The target was a protein-tyrosine phosphatase family protein from Thiomicrorhabdus indica.

Target sequence: MTTQIYPICSIGKGKIAIMPKPDSDNLAQAMDDYSKEGISHIVSLLRAQEVEALQLQQEASFAAEEGIEFISFPIKDMDVPDRKAFEAFMDEHLPIILNGAYYSFHCHGGRGRAGTLAISVMVKSGYKLTDAVNLASEKRSDQVPVCDLQREFLQSL

Starting binder sequence: NKEIEELIEDIVTRGKVLKRLAKIVEYAYKNGDPKKIIIRQVRTVARRAKRIRRLLRRLLELLEQQ

Modelled complex:
């Protein structure tokens, strides 16, 4: 089974990607594939209820076995992060990306919530919003982000 | 041998990633990041080094069987 990863761009010395949730029946293989791609950090935007429903409770432990840092930053589907939580996230993580880390963001499908966070990283690193949206959508081969609430959030950065 | 060639490529790729992650540790230390964060980063590098060591053992096994 081919693991799907959508590399977006370099951010300073690092990189970002978006992706759909990993296949819960093949977590070891998914993490091996992510590790070979050079992904150093996975950010899951799934809420706890989604993690349970998708049987991804072991995602963090499989990531750790491959030397991938796992970060939970839950966001309701079709929604945006709380602004204070978002700023804290960026204060901690953007410098790590700028210094060479390869972050991949996932939700269920790898478009809405994942796209919003990836584009946010791009904007915070200096991209014009329109350029960031166009590049992310090109790399995903689909519209990113997926709803007006997400577009409005991105416009407010 | 295709298996040997793929294994060598895998080891090389993982080595490039290991170097990049070690540089992140260096930057974090020079930047004065909290020790807790640096220790976590070092443990991550150590896990990747463990994987590379295991792949090297496998490579030796295959070469010695030839």
């Amino acid at each position: 089974m081919t693991t799907q990863i959508y590399p977006i761009c370099s951010i300073g010395k690092g990189k970002i990607a978006i992706m759909p949730k990993p296949d819960s029946d093949n977590l070891a293989q998914a993490m091996d594939d992510y590790s070979k791609e050079g992904i150093s950090h996975i950010v899951s935007l799934l809420r706890a209820q989604e993690v349970e429903a998708l049987q991804l409770q072991q995602e963090a432990s499989f990531a750790a076995e491959e030397g991938i840092e796992f970060i939970s930053f839950p966001i309701k589907d079709m929604d945006v992060p709380d602004r204070k939580a978002f700023e804290a996230f960026m204060d901690e993580h953007l410098p790590i990306i700028l210094n060479g880390a390869y972050y991949s963001f996932h939700c269920h499908g790898g478009r809405g919530r994942a796209g919003t966070l990836a584009i946010s990283v791009m904007v915070k690193s200096g991209y014009k919003l329109t350029d960031a949206v166009n590049l992310a959508s090109e790399k995903r081969s689909d519209q990113v982000p997926v709803c007006d609430l997400q577009r409005e959030f991105l416009q407010s950065l | 041998n295709k298996e040997i060639e793929e294994l060598i490529e895998d080891i090389v790729t993982r080595g490039k990633v290991l170097k990049r992650l070690a540089k992140i540790v260096e930057y974090a230390y020079k930047n004065g990041d909290p020790k807790k964060i640096i220790i976590r980063q070092v443990r991550t590098v150590a896990r990747r080094a463990k994987r590379i060591r295991r792949l090297l053992r496998r490579l030796l096994e295959l070469l010695e069987q030839q």

Every structure here was computed rather than measured, so each effect on binding is a prediction.

The variant with phenylalanine in place of the binder's Val17 looked like a step backward in predicted binding. Valine, in the first helix, had rested against target Gly38, whereas the variant could not be placed reliably. A large ring may have fitted poorly so near the target's backbone.

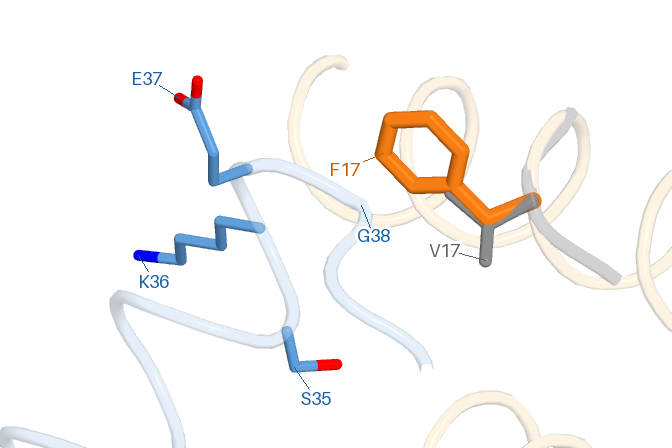
Phenylalanine in place of Val17 near Lys36 and Gly38, with the old side chain gray, the new one orange and target residues blue. The close-ups each come from a single predicted structure, whose polar contacts are dashed; the text goes by what most predictions agree on, which may be fewer bonds.

With phenylalanine in place of Thr44, the predicted effect on binding was favorable. Threonine, in the second helix, had touched only target Gly67. The ring also reached Ala64, Ile68 and Glu69, and probably helped by covering more of the surface that glycine leaves open. This variant became the parent sequence.

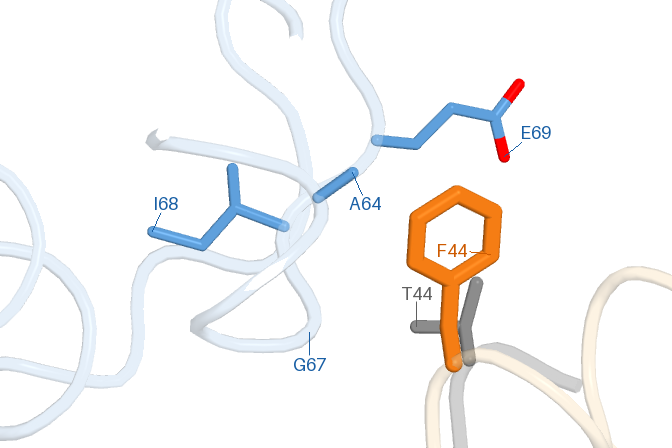
Phenylalanine in place of Thr44, with target Ala64, Gly67, Ile68 and Glu69.

For glutamine in place of Ile24 and asparagine in place of Arg51, predicted binding deteriorated sharply. Isoleucine had packed against target Gly100 and Ala101, and arginine had formed a salt bridge with target Asp32. No dependable pose emerged, and the loss of either nonpolar surface or positive charge could have been responsible.

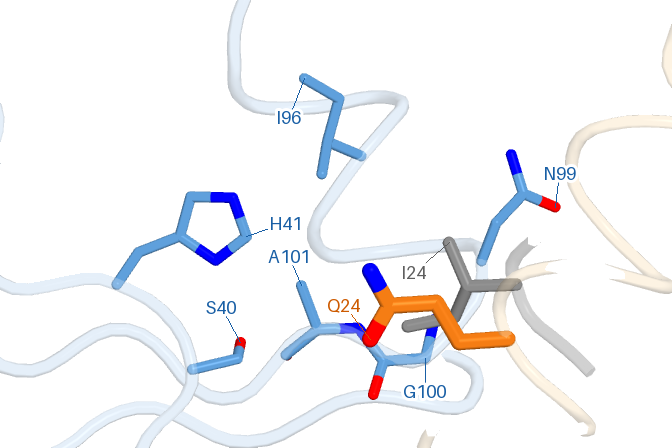
Glutamine in place of Ile24, with target Asn99, Gly100 and Ala101.

In the model, methionine in place of Ala28 appeared to leave the binder better at binding the target. Alanine had made no lasting contact from this part of the first helix, while methionine reached target Ile96. Its longer, nonpolar side chain presumably extended the interface, and it was kept.

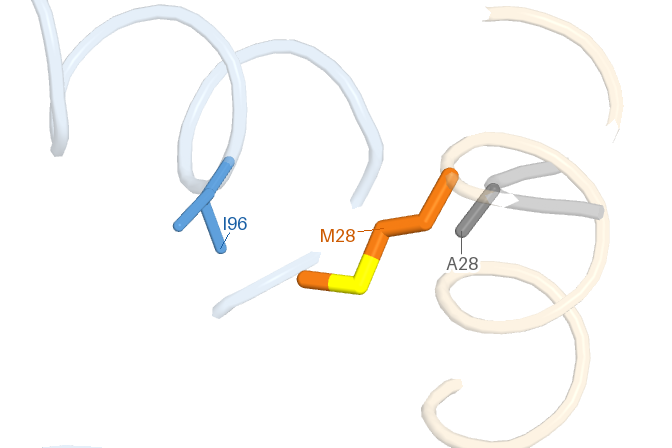
Methionine in place of Ala28, with target Ile96.

Where tyrosine stood in place of Leu21 and valine in place of Phe44, predicted affinity fell steeply. Leucine had touched target Ser40, and phenylalanine had covered the patch around target Gly67. Added bulk at one site or lost coverage at the other might have mattered, but the pose was too uncertain to tell.

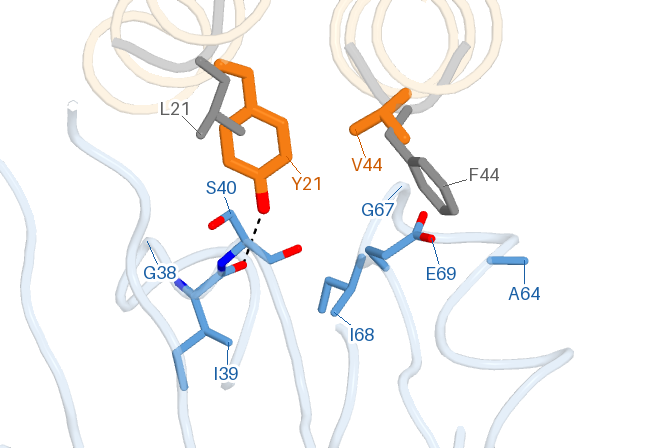
Tyrosine in place of Leu21 and valine in place of Phe44, with target Ser40 and Gly67.

The variant with leucine in place of Phe44 and tryptophan in place of Arg47 looked like a setback for predicted binding. Leucine kept the ring's contacts except that with target Ala64. Tryptophan merely lay against target Glu65, whereas arginine had formed a salt bridge there, hydrogen-bonded to the Ala64 backbone and touched Gly67. Losing these polar interactions was a plausible cause, though neither substitution was tested alone.

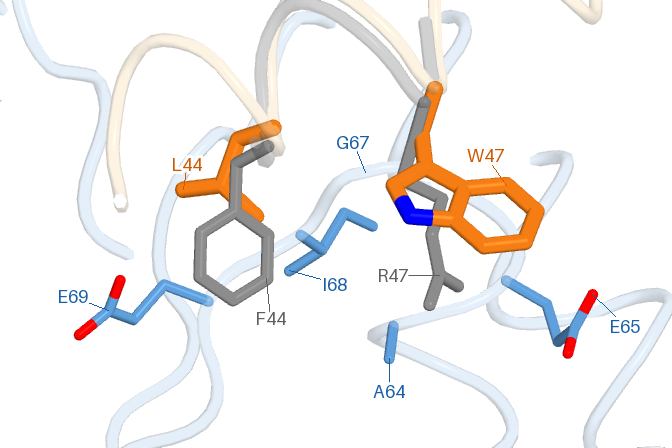
Leucine in place of Phe44 and tryptophan in place of Arg47, with target Ala64, Glu65 and Gly67.

With glutamate in place of both Asp10 and Tyr27, and lysine in place of Arg48, the predicted effect was strongly unfavorable. Asp10 had touched target Lys36, and Tyr27 target Asn99. Arg48 had hydrogen-bonded to target Ser35 and the backbone at Ile39 and Gly67, a network that lysine's single amino group would struggle to reproduce. No reliable pose was found, and the cause remained unresolved.

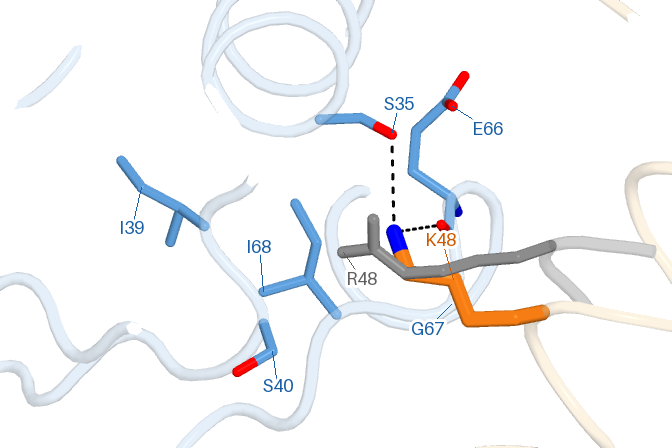
Lysine in place of Arg48, with target Ser35, Ile39 and Gly67.

For proline in place of Leu21 and aspartate in place of Lys50, predicted binding worsened greatly, leaving no credible pose. Leucine had met target Ser40, while lysine had no regular partner. Proline lacks the amide hydrogen needed within a helix and may have distorted the first one, although the charge reversal could also have contributed.

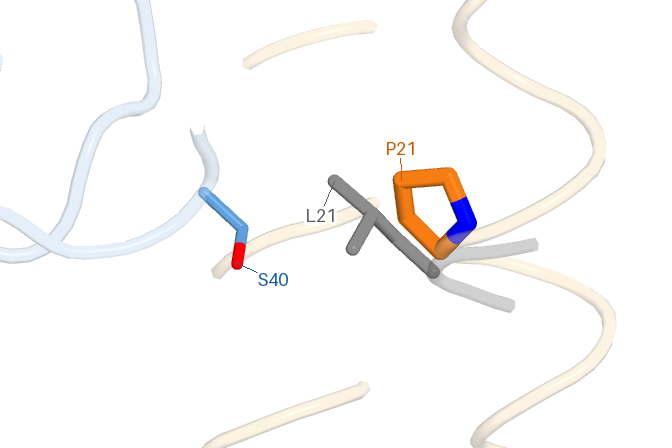
Proline in place of Leu21, with target Ser40.

In the model, lysine in place of Arg14 appeared to leave the binder much worse at binding. Arginine, in the first helix, had paired with target Asp32, hydrogen-bonded to Ser35 and touched Lys36. The variant had no trustworthy pose, suggesting that in this parent sequence positive charge alone could not replace those contacts.

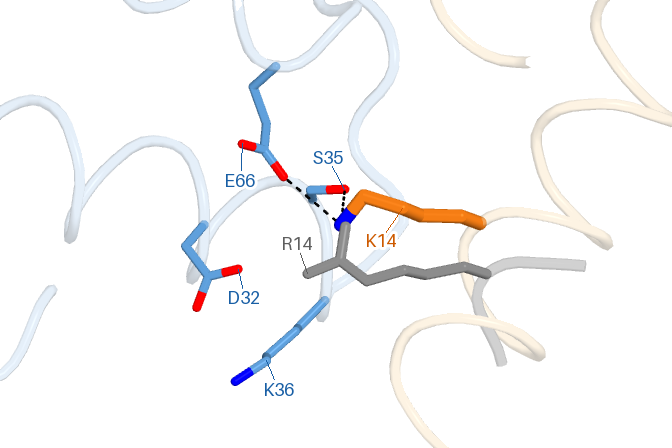
Lysine in place of Arg14, with target Asp32, Ser35 and Lys36.

Where asparagine stood in place of Arg40 and glutamine in place of Arg48, predicted affinity dropped heavily and the pose became uncertain. Arg40 had formed salt bridges with target Glu69 and Glu92, while Arg48 had donated hydrogen bonds around target Ser35, Ile39 and Gly67. The shorter, neutral amides probably lacked the necessary charge or reach.

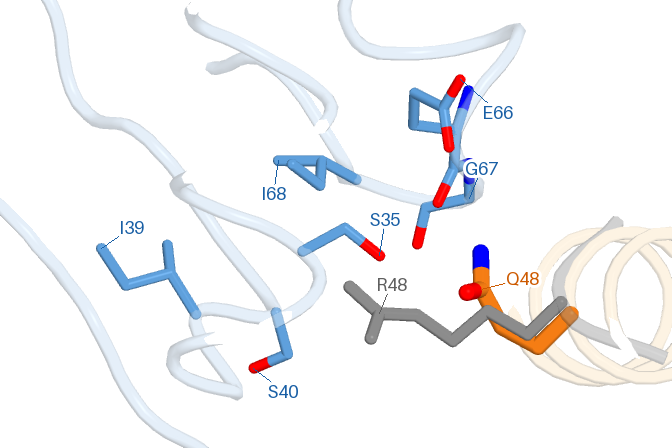
Glutamine in place of Arg48, laid onto the parent's pose, with target Ser35, Ile39 and Gly67.

The variant with histidine in place of Arg20 and phenylalanine in place of Arg47 looked like a large step backward in predicted binding. Arg20 had hydrogen-bonded to the target's backbone at Gly38 and Gly100, and Arg47 had engaged target Ala64 and Glu65. The rings were unlikely to reproduce those bonds, but no convincing pose was available to check.

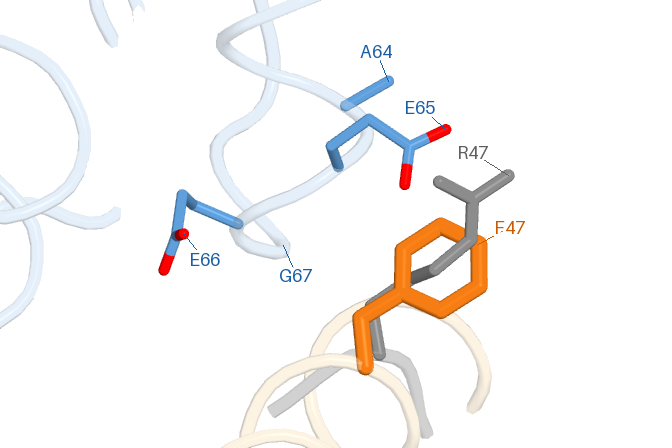
Phenylalanine in place of Arg47, with target Ala64, Glu65 and Gly67.

With leucine in place of Ile24 and asparagine in place of Tyr27, the predicted effect was strongly favorable. Leucine retained target Gly100 and Ala101 and added Asn99. Asparagine touched Asn99, as tyrosine had, but also hydrogen-bonded to its backbone. Elsewhere, binder Asp33 and Gln41 gained hydrogen bonds to target Asn99 and His41, respectively, while Met28 left target Ile96. A closer fit to the Asn99 loop probably helped, and both substitutions were carried forward.

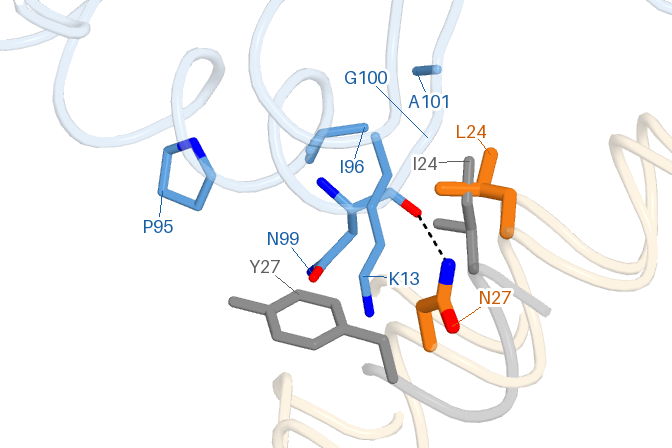
Leucine in place of Ile24 and asparagine in place of Tyr27, with target Asn99, Gly100 and Ala101.

For leucine in place of Phe44 and lysine in place of Arg51, predicted binding remained about the same. Leucine again gave up target Ala64, while lysine preserved the salt bridges to target Asp32 and Glu66. Both sites seemed to tolerate similar chemistry, but the parent sequence was retained.

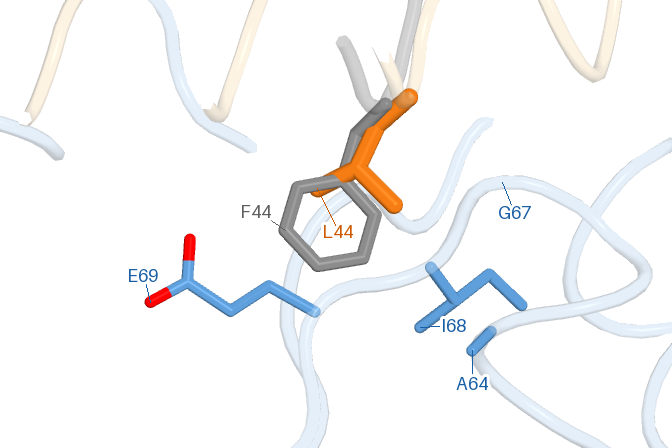
Leucine in place of Phe44, with target Ala64, Gly67, Ile68 and Glu69.

In the model, alanine in place of Met28 and lysine in place of Arg40 appeared to weaken binding considerably. Lysine kept the salt bridge to target Glu69, but alanine lost methionine's contact with target Asn99. The hydrogen bonds from binder Asp33 and Gln41 also disappeared, suggesting a wider loosening that either substitution might have caused.

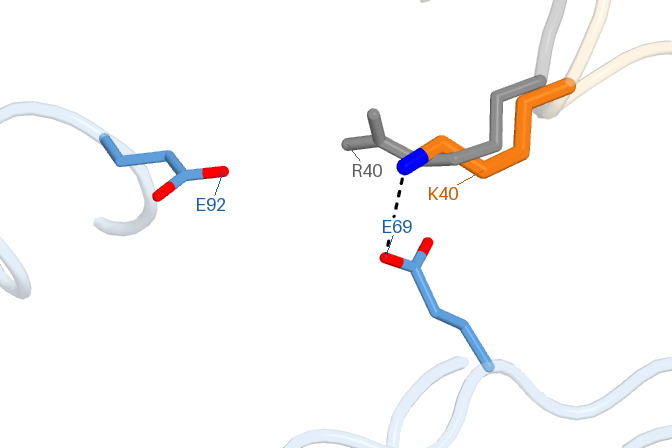
Lysine in place of Arg40, with target Glu69 and Glu92.

Where serine stood in place of Asp10 and lysine in place of Arg51, predicted affinity climbed. Serine only grazed target Lys36, giving up aspartate's salt bridge, and lysine still paired with target Asp32 and Glu66. These contacts did not explain the gain, although binder Arg14 recovered a hydrogen bond to target Ser35 and binder Ile37 met target Ile96. Both substitutions entered the parent sequence.

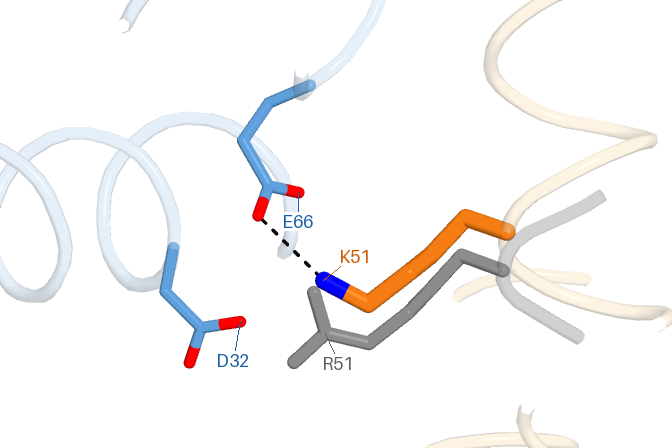
Lysine in place of Arg51, with target Asp32 and Glu66.

The variant with glutamate in place of Asn27 and serine in place of Met28 looked like a major setback for predicted binding, with no reliable pose. Both original residues had touched target Asn99, and asparagine had bonded to its backbone. Glutamate's charge and serine's small size may each have suited that loop poorly.

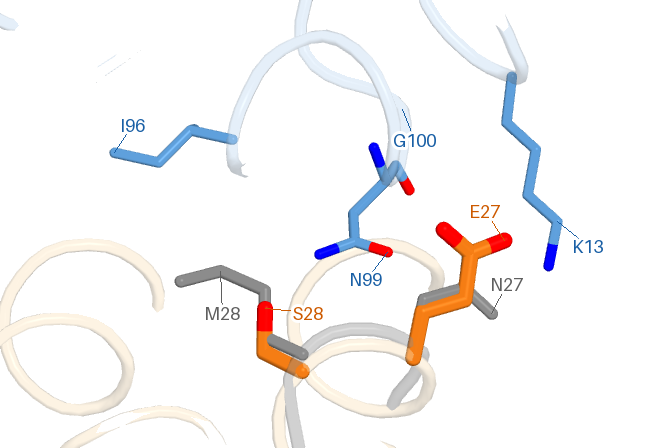
Glutamate in place of Asn27 and serine in place of Met28, laid onto the parent's pose, with target Lys13 and Asn99.

With methionine in place of Arg14 and valine in place of Phe44, the predicted effect was markedly unfavorable. Methionine could not supply arginine's salt bridges to target Asp32 and Glu66, and valine offered less surface than the ring around target Gly67. Either might have accounted for the uncertain pose.

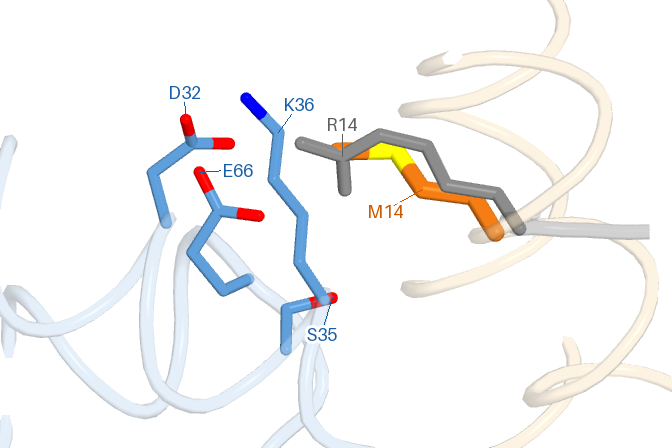
Methionine in place of Arg14, with target Asp32, Ser35 and Glu66.

For lysine in place of Arg14, histidine in place of Leu21 and leucine in place of Asp33, predicted binding improved. Lysine kept the salt bridges to target Asp32 and Glu66 but lost Ser35 and Lys36. Histidine only brushed target Ser40, where leucine had packed. In the binder's loop, Leu33 traded a hydrogen bond to target Asn99 for packing against Pro95 and Ile96. Binder Met28 regained target Ile96, while Arg20 lost its backbone bonds. The added nonpolar contact may have helped, and the earlier penalty for lysine at position 14 apparently depended on context. All three substitutions were kept.

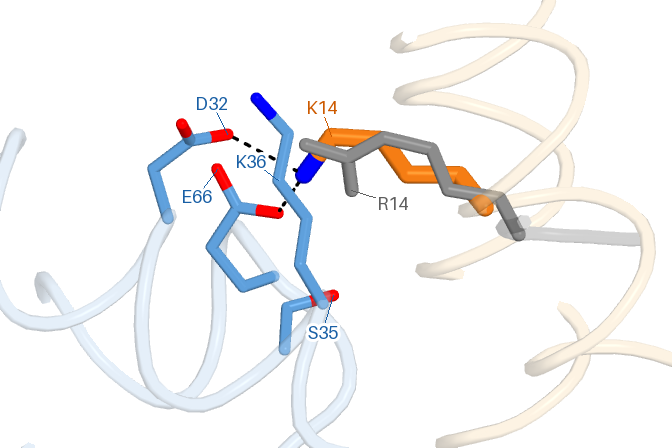
Lysine in place of Arg14, with target Asp32 and Glu66.

This variant was the best overall, with a confidently modeled interface and far better predicted binding than the starting design.

Final binder sequence: NKEIEELIESIVTKGKVLKRHAKLVENMYKNGLPKKIIIRQVRFVARRAKKIRRLLRRLLELLEQQ

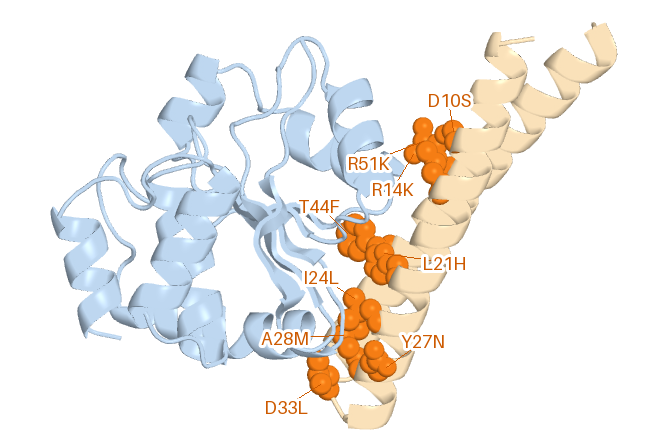
The final complex, with the target pale blue, the binder pale orange and side chains that differ from the start as orange spheres.

The predictions favored a large nonpolar side chain at binder position 44, over target Gly67: phenylalanine helped, and leucine was tolerated alongside Lys51. They also favored nonpolar binder residues at 24, 28 and 33 against the target's Pro95 to Ala101 stretch, with asparagine at 27 bonding to the Asn99 backbone. Positive charge at binder positions 14 and 51 suited target Asp32 and Glu66, although lysine served at 14 only with other substitutions. Binder Arg40, Arg47 and Arg48 seemed worth preserving, near target Glu69, Ala64 and Ser35, respectively, although none was replaced alone.

The predictions argued against phenylalanine at binder position 17. Less certainly, because the substitutions came in combinations, they disfavored proline or tyrosine at 21, glutamine at 24, glutamate at 27, small residues at 28, valine at 44 and neutral replacements for the basic residues facing the target's acidic side chains.